Substitutions in a nanobody modelled against the kinase RsbW

The target was the serine/threonine-protein kinase RsbW from Pseudonocardia, possibly a single domain of the full protein.

Target sequence: MTAEPNTTEPWLSLVVDASPALLAVVRGGIEAWLRNLRWRPEDIAPVVSAVSEAAGNAMEHAYRTEEPGTVTVDLAVERTSAGRRVCVEVSDRGSWRPAGSEPGRGNGIALMSALMAEVRVDARPEGTTVHLCSPWLHPG

The site comprised helical residues Glu42, Ala45, Pro46 and Ser49, a second helical stretch with Ala110, Leu111, Ser113, Ala114 and Leu115, strand residues Met116 and Ala117, and loop residues Arg40 and Pro135 to His138. The binder was a 114-residue nanobody, numbered sequentially rather than by an antibody scheme.

Starting binder: DVQLQESGGGLVQAGGSLRLSCAASGSVSGFSIMGWWRQAPGKEREFVARILSSGSTDLADSVKGRFTISIDSAENTLALQMNRLKPEDTAVYYCFAFDGNIYWGQGTQVTVSS

Predicted starting complex, target first:
Amino acid sequence: MTAEPNTTEPWLSLVVDASPALLAVVRGGIEAWLRNLRWRPEDIAPVVSAVSEAAGNAMEHAYRTEEPGTVTVDLAVERTSAGRRVCVEVSDRGSWRPAGSEPGRGNGIALMSALMAEVRVDARPEGTTVHLCSPWLHPG
Amino acid sequence: DVQLQESGGGLVQAGGSLRLSCAASGSVSGFSIMGWWRQAPGKEREFVARILSSGSTDLADSVKGRFTISIDSAENTLALQMNRLKPEDTAVYYCFAFDGNIYWGQGTQVTVSS
């Protein structure tokens, strides 16, 4: 259970077991949520793809024990005079770190950064958080 | 199966201009994001510019005011107009596109001599 954002803007928290088979649930949840907020399909797809990369990395690499953990995907809308965007945090409580393949490094960072305006990885002993924000979207 | 092909790179003196083009095997209107990245020798690939299907653009701070990104619908290309070039703009420039799948071009060399 993650803390709720302290804003009036829309937010969503998805918590799933850290299993790659559950990526479809994450993708479907994000897509449905953004569609209900009237995001256009062409603006939804980049978010789904970037988050899928981050969540997939967490599911495949964060937990290599007999007891699988969870992956949390927290989404929040931000609004300013520049328009609106969605910011996402993908978190796990795993402690893995394969050499040279940290989440959000190499091809993973390049892919997420190609789709999102902000990408930041905060890797700690108690878990990793990947922070993503879409580009500001045209006021509709 | 989309392929991207960059063109327009070359050698130019500092202060000069170049225009890069990226041709796509499919329609450029089919991409929700297109853009340009660059990689200087020994450095990581870095963001230069992107254009969303809405027409909204985003440029790296280091190139704002000097570079312009646009879609040429008549030629079915993505363009990057690069003005007031500096030696630090020297890099391989890569076209990028997204339609649900991610596509990268092979890159075109830009060299800015002082």

None of these binders was made or assayed, and all structures and binding effects were computed. Each candidate was compared with the parent sequence, meaning the best design up to that point.

The first candidate, N101D in CDR3, gave a predicted gain. Neither asparagine nor aspartate held a steady contact with the target, so the contacts did not explain the benefit of the added negative charge. Asp101 was carried forward.

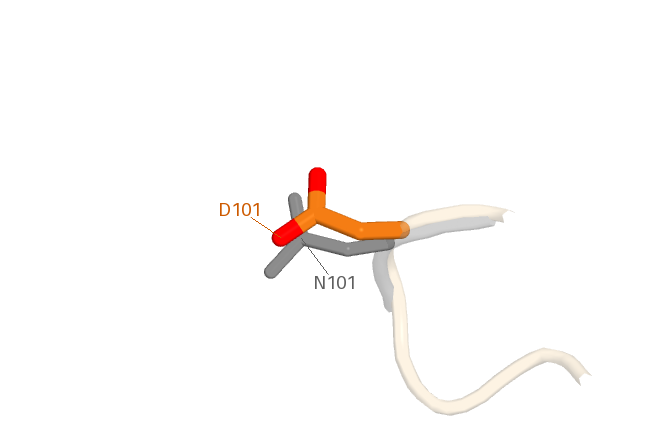
N101D, with no target residue near enough to draw; close-ups show the old side chain in gray, the new one in orange and target residues in blue. In every panel, a dashed line is a polar contact in that particular model; the text follows the consensus of the predictions, so the two can differ.

I102K, also in CDR3, caused a large predicted loss. Ile102 had packed against target Leu111 and Leu115, whereas the lysine variant could not be placed reliably on the target. A charged side chain was probably a poor partner for these two nonpolar residues.

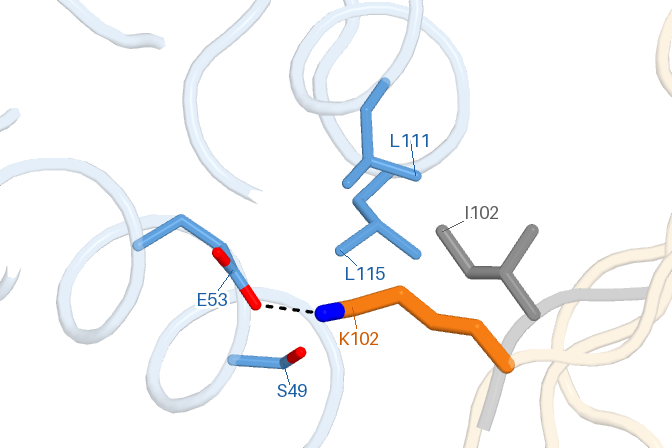
I102K with target Ser49, Glu53, Leu111 and Leu115.

With F98M, predicted affinity fell sharply. Phe98 in CDR3 had bridged the two helical stretches, touching target Ala45, Pro46, Ser49 and Leu115. Methionine yielded no dependable model of the complex, suggesting that a flexible hydrophobic chain could not replace a broad, rigid ring.

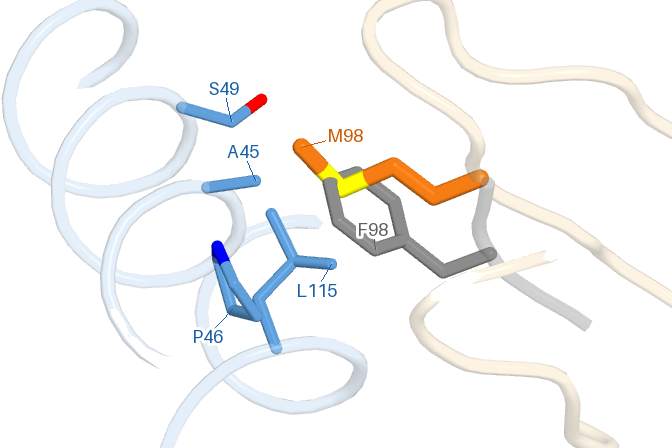
F98M with target Ala45, Pro46, Ser49 and Leu115.

R50S in CDR2 made the nanobody much less likely to bind, by the model. Arg50 had hydrogen-bonded to the backbone of target Ser113 and Ala114, and the variant's binding position was uncertain. Serine was presumably too short to reach the same backbone atoms.

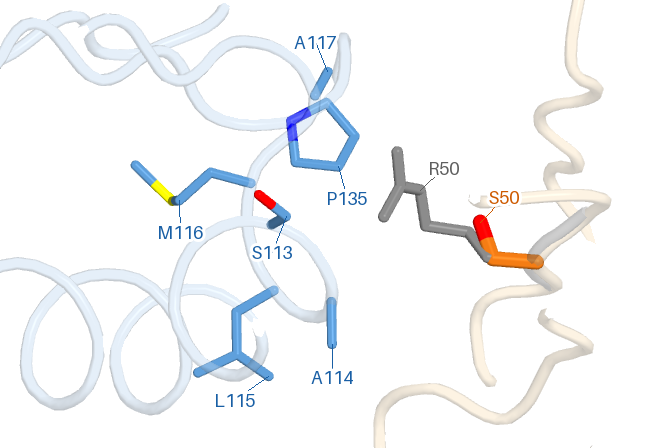
R50S, laid onto the earlier design's pose, with target Ser113 to Ala117 and Pro135.

A large predicted loss also followed S53E in CDR2. Ser53 had only grazed target Arg40 and Glu42, and no reliable arrangement emerged with glutamate. Repulsion from Glu42 may have outweighed any attraction to Arg40.

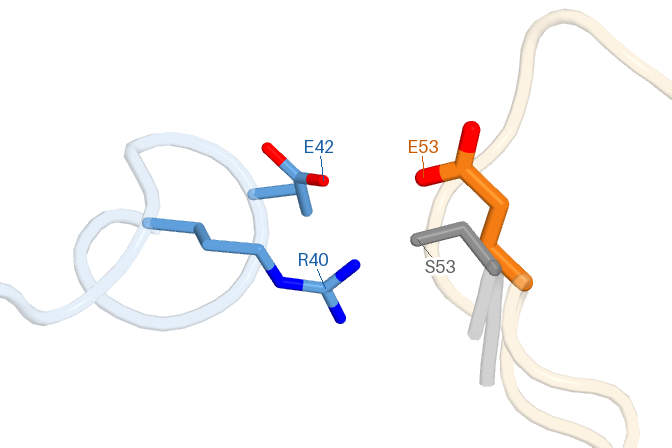
S53E with target Arg40 and Glu42.

F98V greatly decreased predicted affinity. The ring's packing on target Ala45, Pro46, Ser49 and Leu115 gave way to a poorly defined complex. Together with the methionine result, this implied that hydrophobicity alone was insufficient at position 98, and that size and shape mattered.

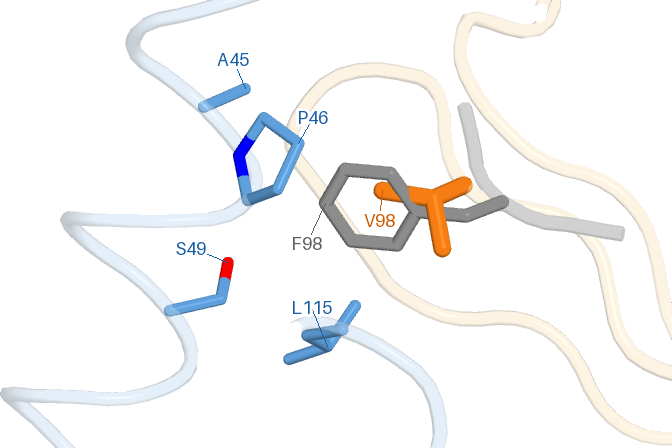
F98V with target Ala45, Pro46, Ser49 and Leu115.

S32Q in CDR1 produced a large predicted loss. Glutamine packed on target Glu42 as serine had, but binder Arg50 lost its hydrogen bond to the backbone of target Ser113. The longer side chain may have shifted the nanobody enough to disturb that bond.

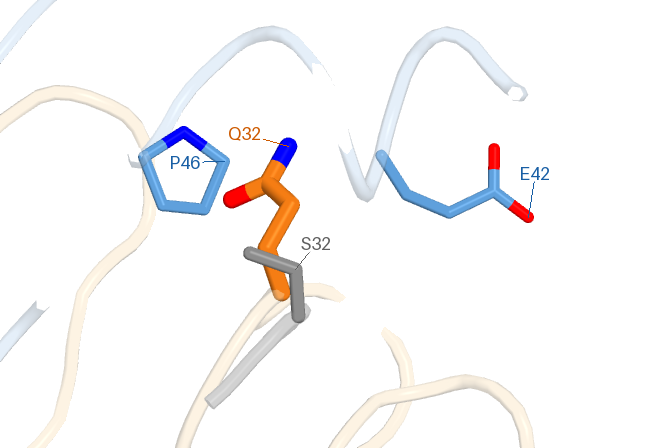
S32Q with target Glu42 and Pro46.

Predicted affinity increased with I33V in CDR1. Valine kept the packing on target Pro46 and Leu115 despite being one carbon smaller, while binder Ile102 lost its contact with Leu115. A more compact side chain may have fitted better, although the contacts offered no clear reason for the gain. Val33 joined Asp101 in the parent sequence.

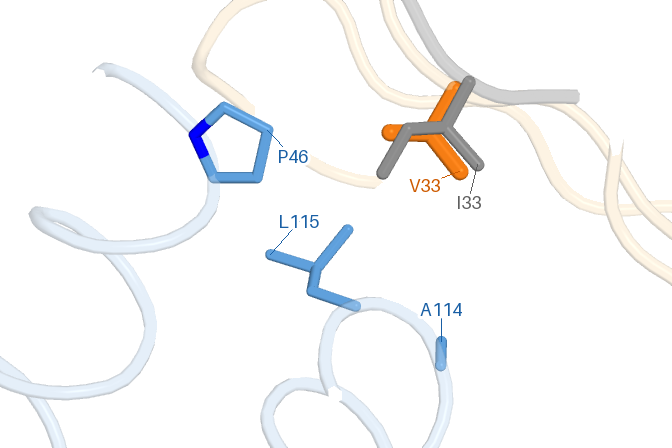
I33V with target Pro46, Ala114 and Leu115.

The CDR3 combination D99N+G100D+I102V gave a predicted loss. Position 99 still had no steady target contact. Asp100 brushed target Ala45 and Ser49, where glycine had brushed only Ser49, and Val102 packed on Leu115 as well as Leu111. These added contacts did not account for the loss. Replacing glycine might have strained the loop, but no single substitution could be held responsible.

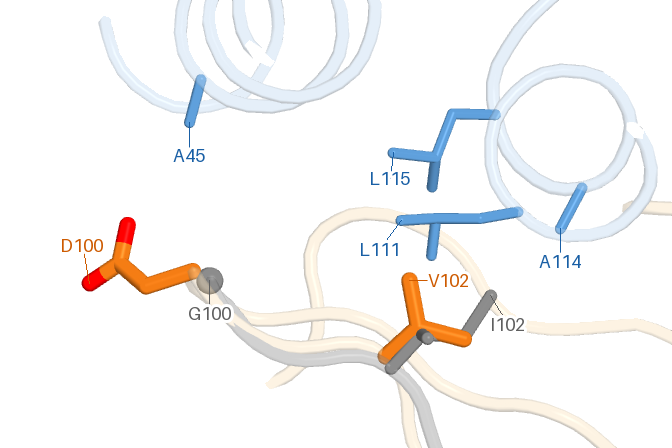
I102V and G100D with target Ala45, Leu111, Ala114 and Leu115.

F98W left the nanobody less likely to bind, by the model. Tryptophan covered the same target residues as phenylalanine: Ala45, Pro46, Ser49 and Leu115. Unlike methionine and valine, it preserved a defined complex, consistent with a preference for an aromatic ring. Its extra bulk may have fitted less well among the parent's neighbouring side chains.

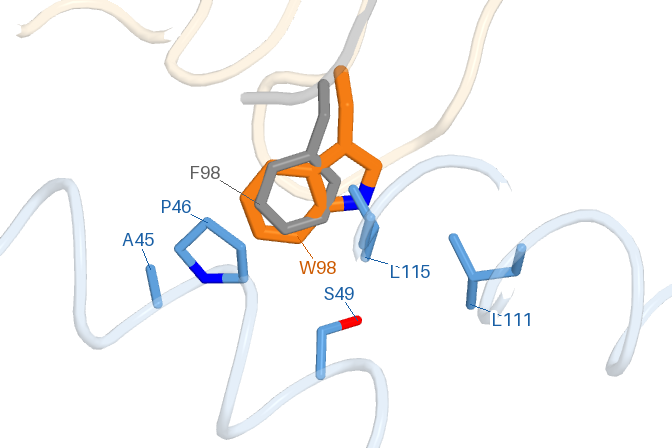
F98W with target Ala45, Pro46, Ser49, Leu111 and Leu115.

For S53H+D58T+F96I, the predicted loss was large. In CDR2, His53 lacked the faint contact that serine had made with target Glu42, and Thr58 stayed marginally in touch with Pro135 but not Ala117. In CDR3, Ile96 only skimmed target Ala114, on which phenylalanine had packed. Contact thus thinned at all three positions.

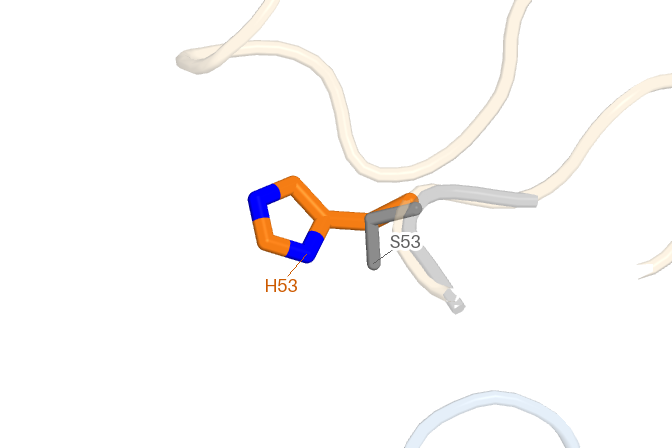
S53H, with the old binder laid onto the new pose and no target residue near enough to draw.

F96I alone decreased predicted affinity. Packing on target Ala114 again dwindled to a light touch, probably because isoleucine lacked the ring's reach toward so small a side chain. The loss was milder than in the preceding candidate, suggesting that one or both CDR2 substitutions had added to the cost there.

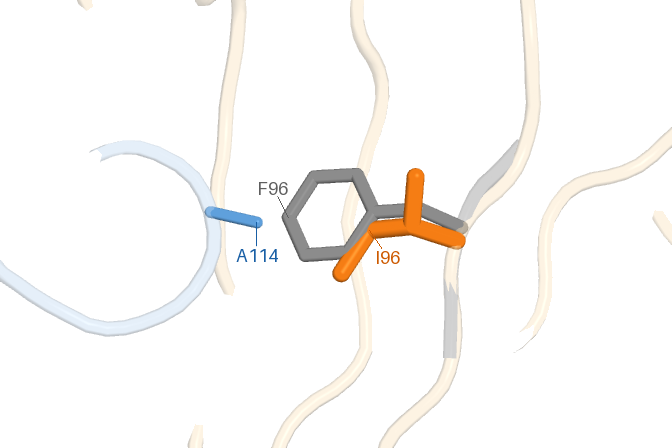
F96I with target Ala114.

R50N brought a steep drop in predicted affinity. The arginine's hydrogen bonds to the backbone of target Ser113 and Ala114 were replaced by no trustworthy binding arrangement. Asparagine, like serine, can donate hydrogen bonds, so the two results pointed to a need for arginine's length, its charged guanidinium group, or both.

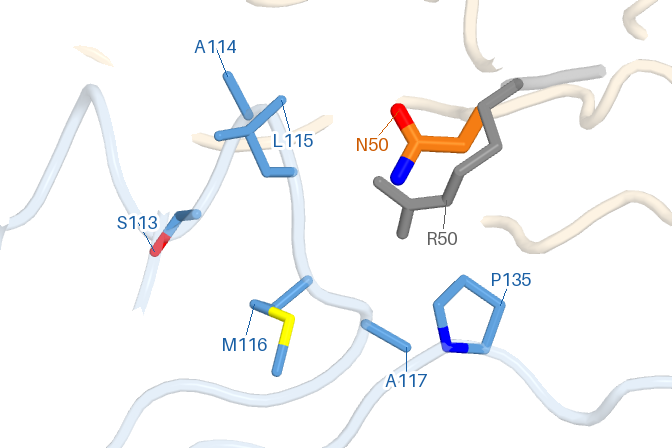
R50N with target Ser113 to Ala117 and Pro135.

The candidate L52V+S53E+I102F was far less likely to bind, by the model. Shortening CDR2 Leu52 to valine removed its packing on target Pro135, and binder Glu53 sat near the like charge of target Glu42, supporting the repulsion inferred earlier. Phe102 extended its packing from target Leu111 to Ala114 and Leu115, and binder Phe47 gained a contact with target Ser113. These additions evidently did not compensate, although the effect of I102F itself remained unresolved.

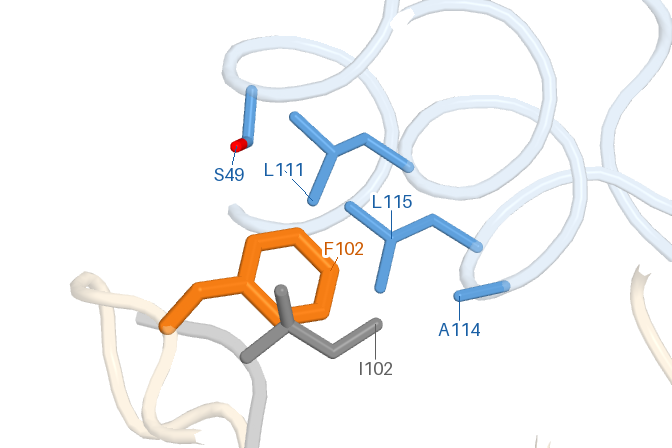
I102F with target Ser49, Leu111, Ala114 and Leu115.

S32N+F98W+I102L yielded a predicted gain. Asn32 formed a hydrogen bond to the backbone of target Glu42, where serine had only packed. Trp98 retained the contacts with target Ala45, Pro46, Ser49 and Leu115, and Leu102 packed on Leu111 as isoleucine had. Because F98W alone had been unfavourable in the same parent, the gain presumably arose from the other substitutions or from their interplay with it. The new hydrogen bond was a plausible contributor, with asparagine perhaps fitting where the longer glutamine had not, but it was not tested in isolation. All three substitutions were carried forward.

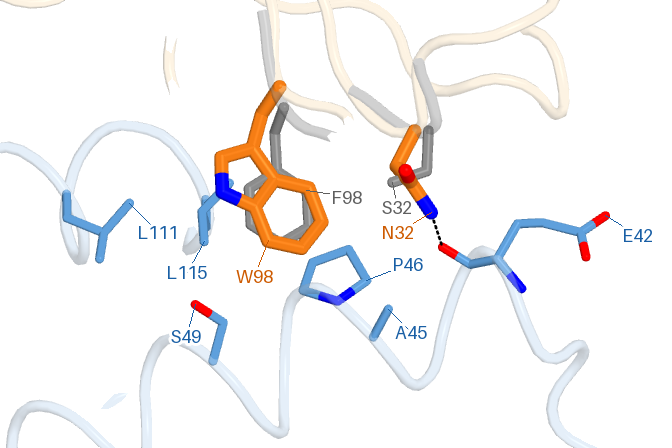
F98W and S32N with target Glu42, Ala45, Pro46, Ser49, Leu111 and Leu115.

S54P in CDR2 led to a large predicted loss. Ser54 had made only marginal contact with target Arg40, yet the proline variant had no well-supported position on the target. Proline restricts the backbone and lacks an amide hydrogen, so it may have distorted the loop bearing Arg50 and Leu52.

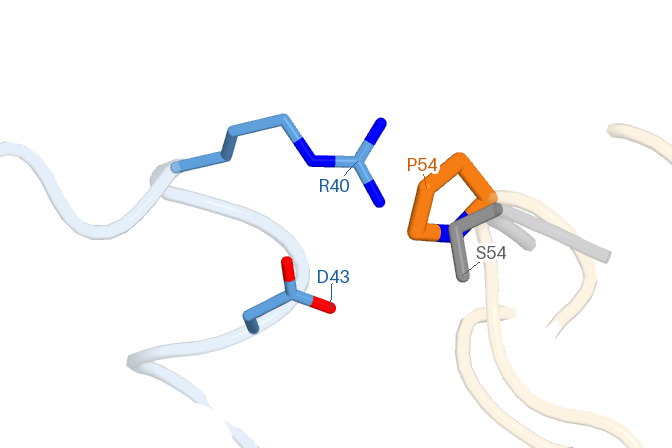
S54P, laid onto the earlier design's pose, with target Arg40 and Asp43.

The best design overall was S32N+I33V+F98W+N101D+I102L. It showed a large predicted gain over the starting nanobody, and its interface was modelled with moderate confidence.

Final binder: DVQLQESGGGLVQAGGSLRLSCAASGSVSGFNVMGWWRQAPGKEREFVARILSSGSTDLADSVKGRFTISIDSAENTLALQMNRLKPEDTAVYYCFAWDGDLYWGQGTQVTVSS

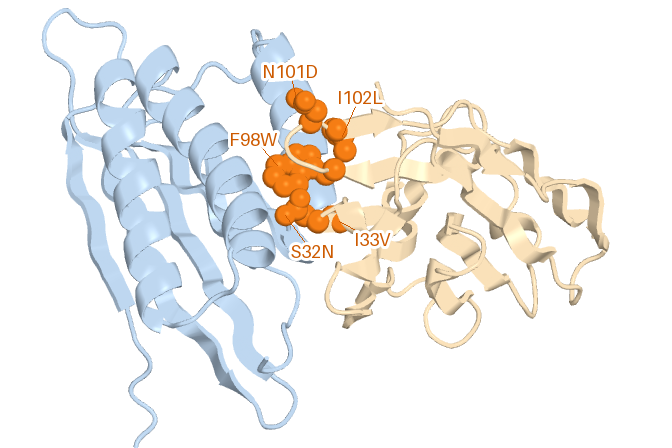
The final complex, with the target in pale blue, the binder in pale orange and side chains that differ from the start as orange spheres.

Overall, the predictions favoured nonpolar packing across the target's two helical stretches, flanked by hydrogen bonds to its backbone. Binder position 98 needed an aromatic ring over target Ala45, Pro46, Ser49 and Leu115: phenylalanine served, and tryptophan was favoured only in combination with Asn32 and Leu102. Position 33 preferred compact valine against Pro46 and Leu115, position 96 preferred phenylalanine against Ala114, and position 102 suited leucine or isoleucine against Leu111. Binder Leu52 and framework Trp37 completed the packing on target Pro135 and Ser113, respectively, although neither was varied alone. Among polar residues, the predictions favoured arginine at position 50, which in the final design bonded to the backbone of target Ser113, Ala114 and Met116. The best design also had asparagine at 32, bonded to the backbone of target Glu42, and aspartate at 101, which helped without steady contact. The predictions argued against short polar residues at binder position 50, methionine or valine at 98, isoleucine at 96, lysine at 102, glutamine at 32, proline at 54, and a negative charge at 53 beside target Glu42.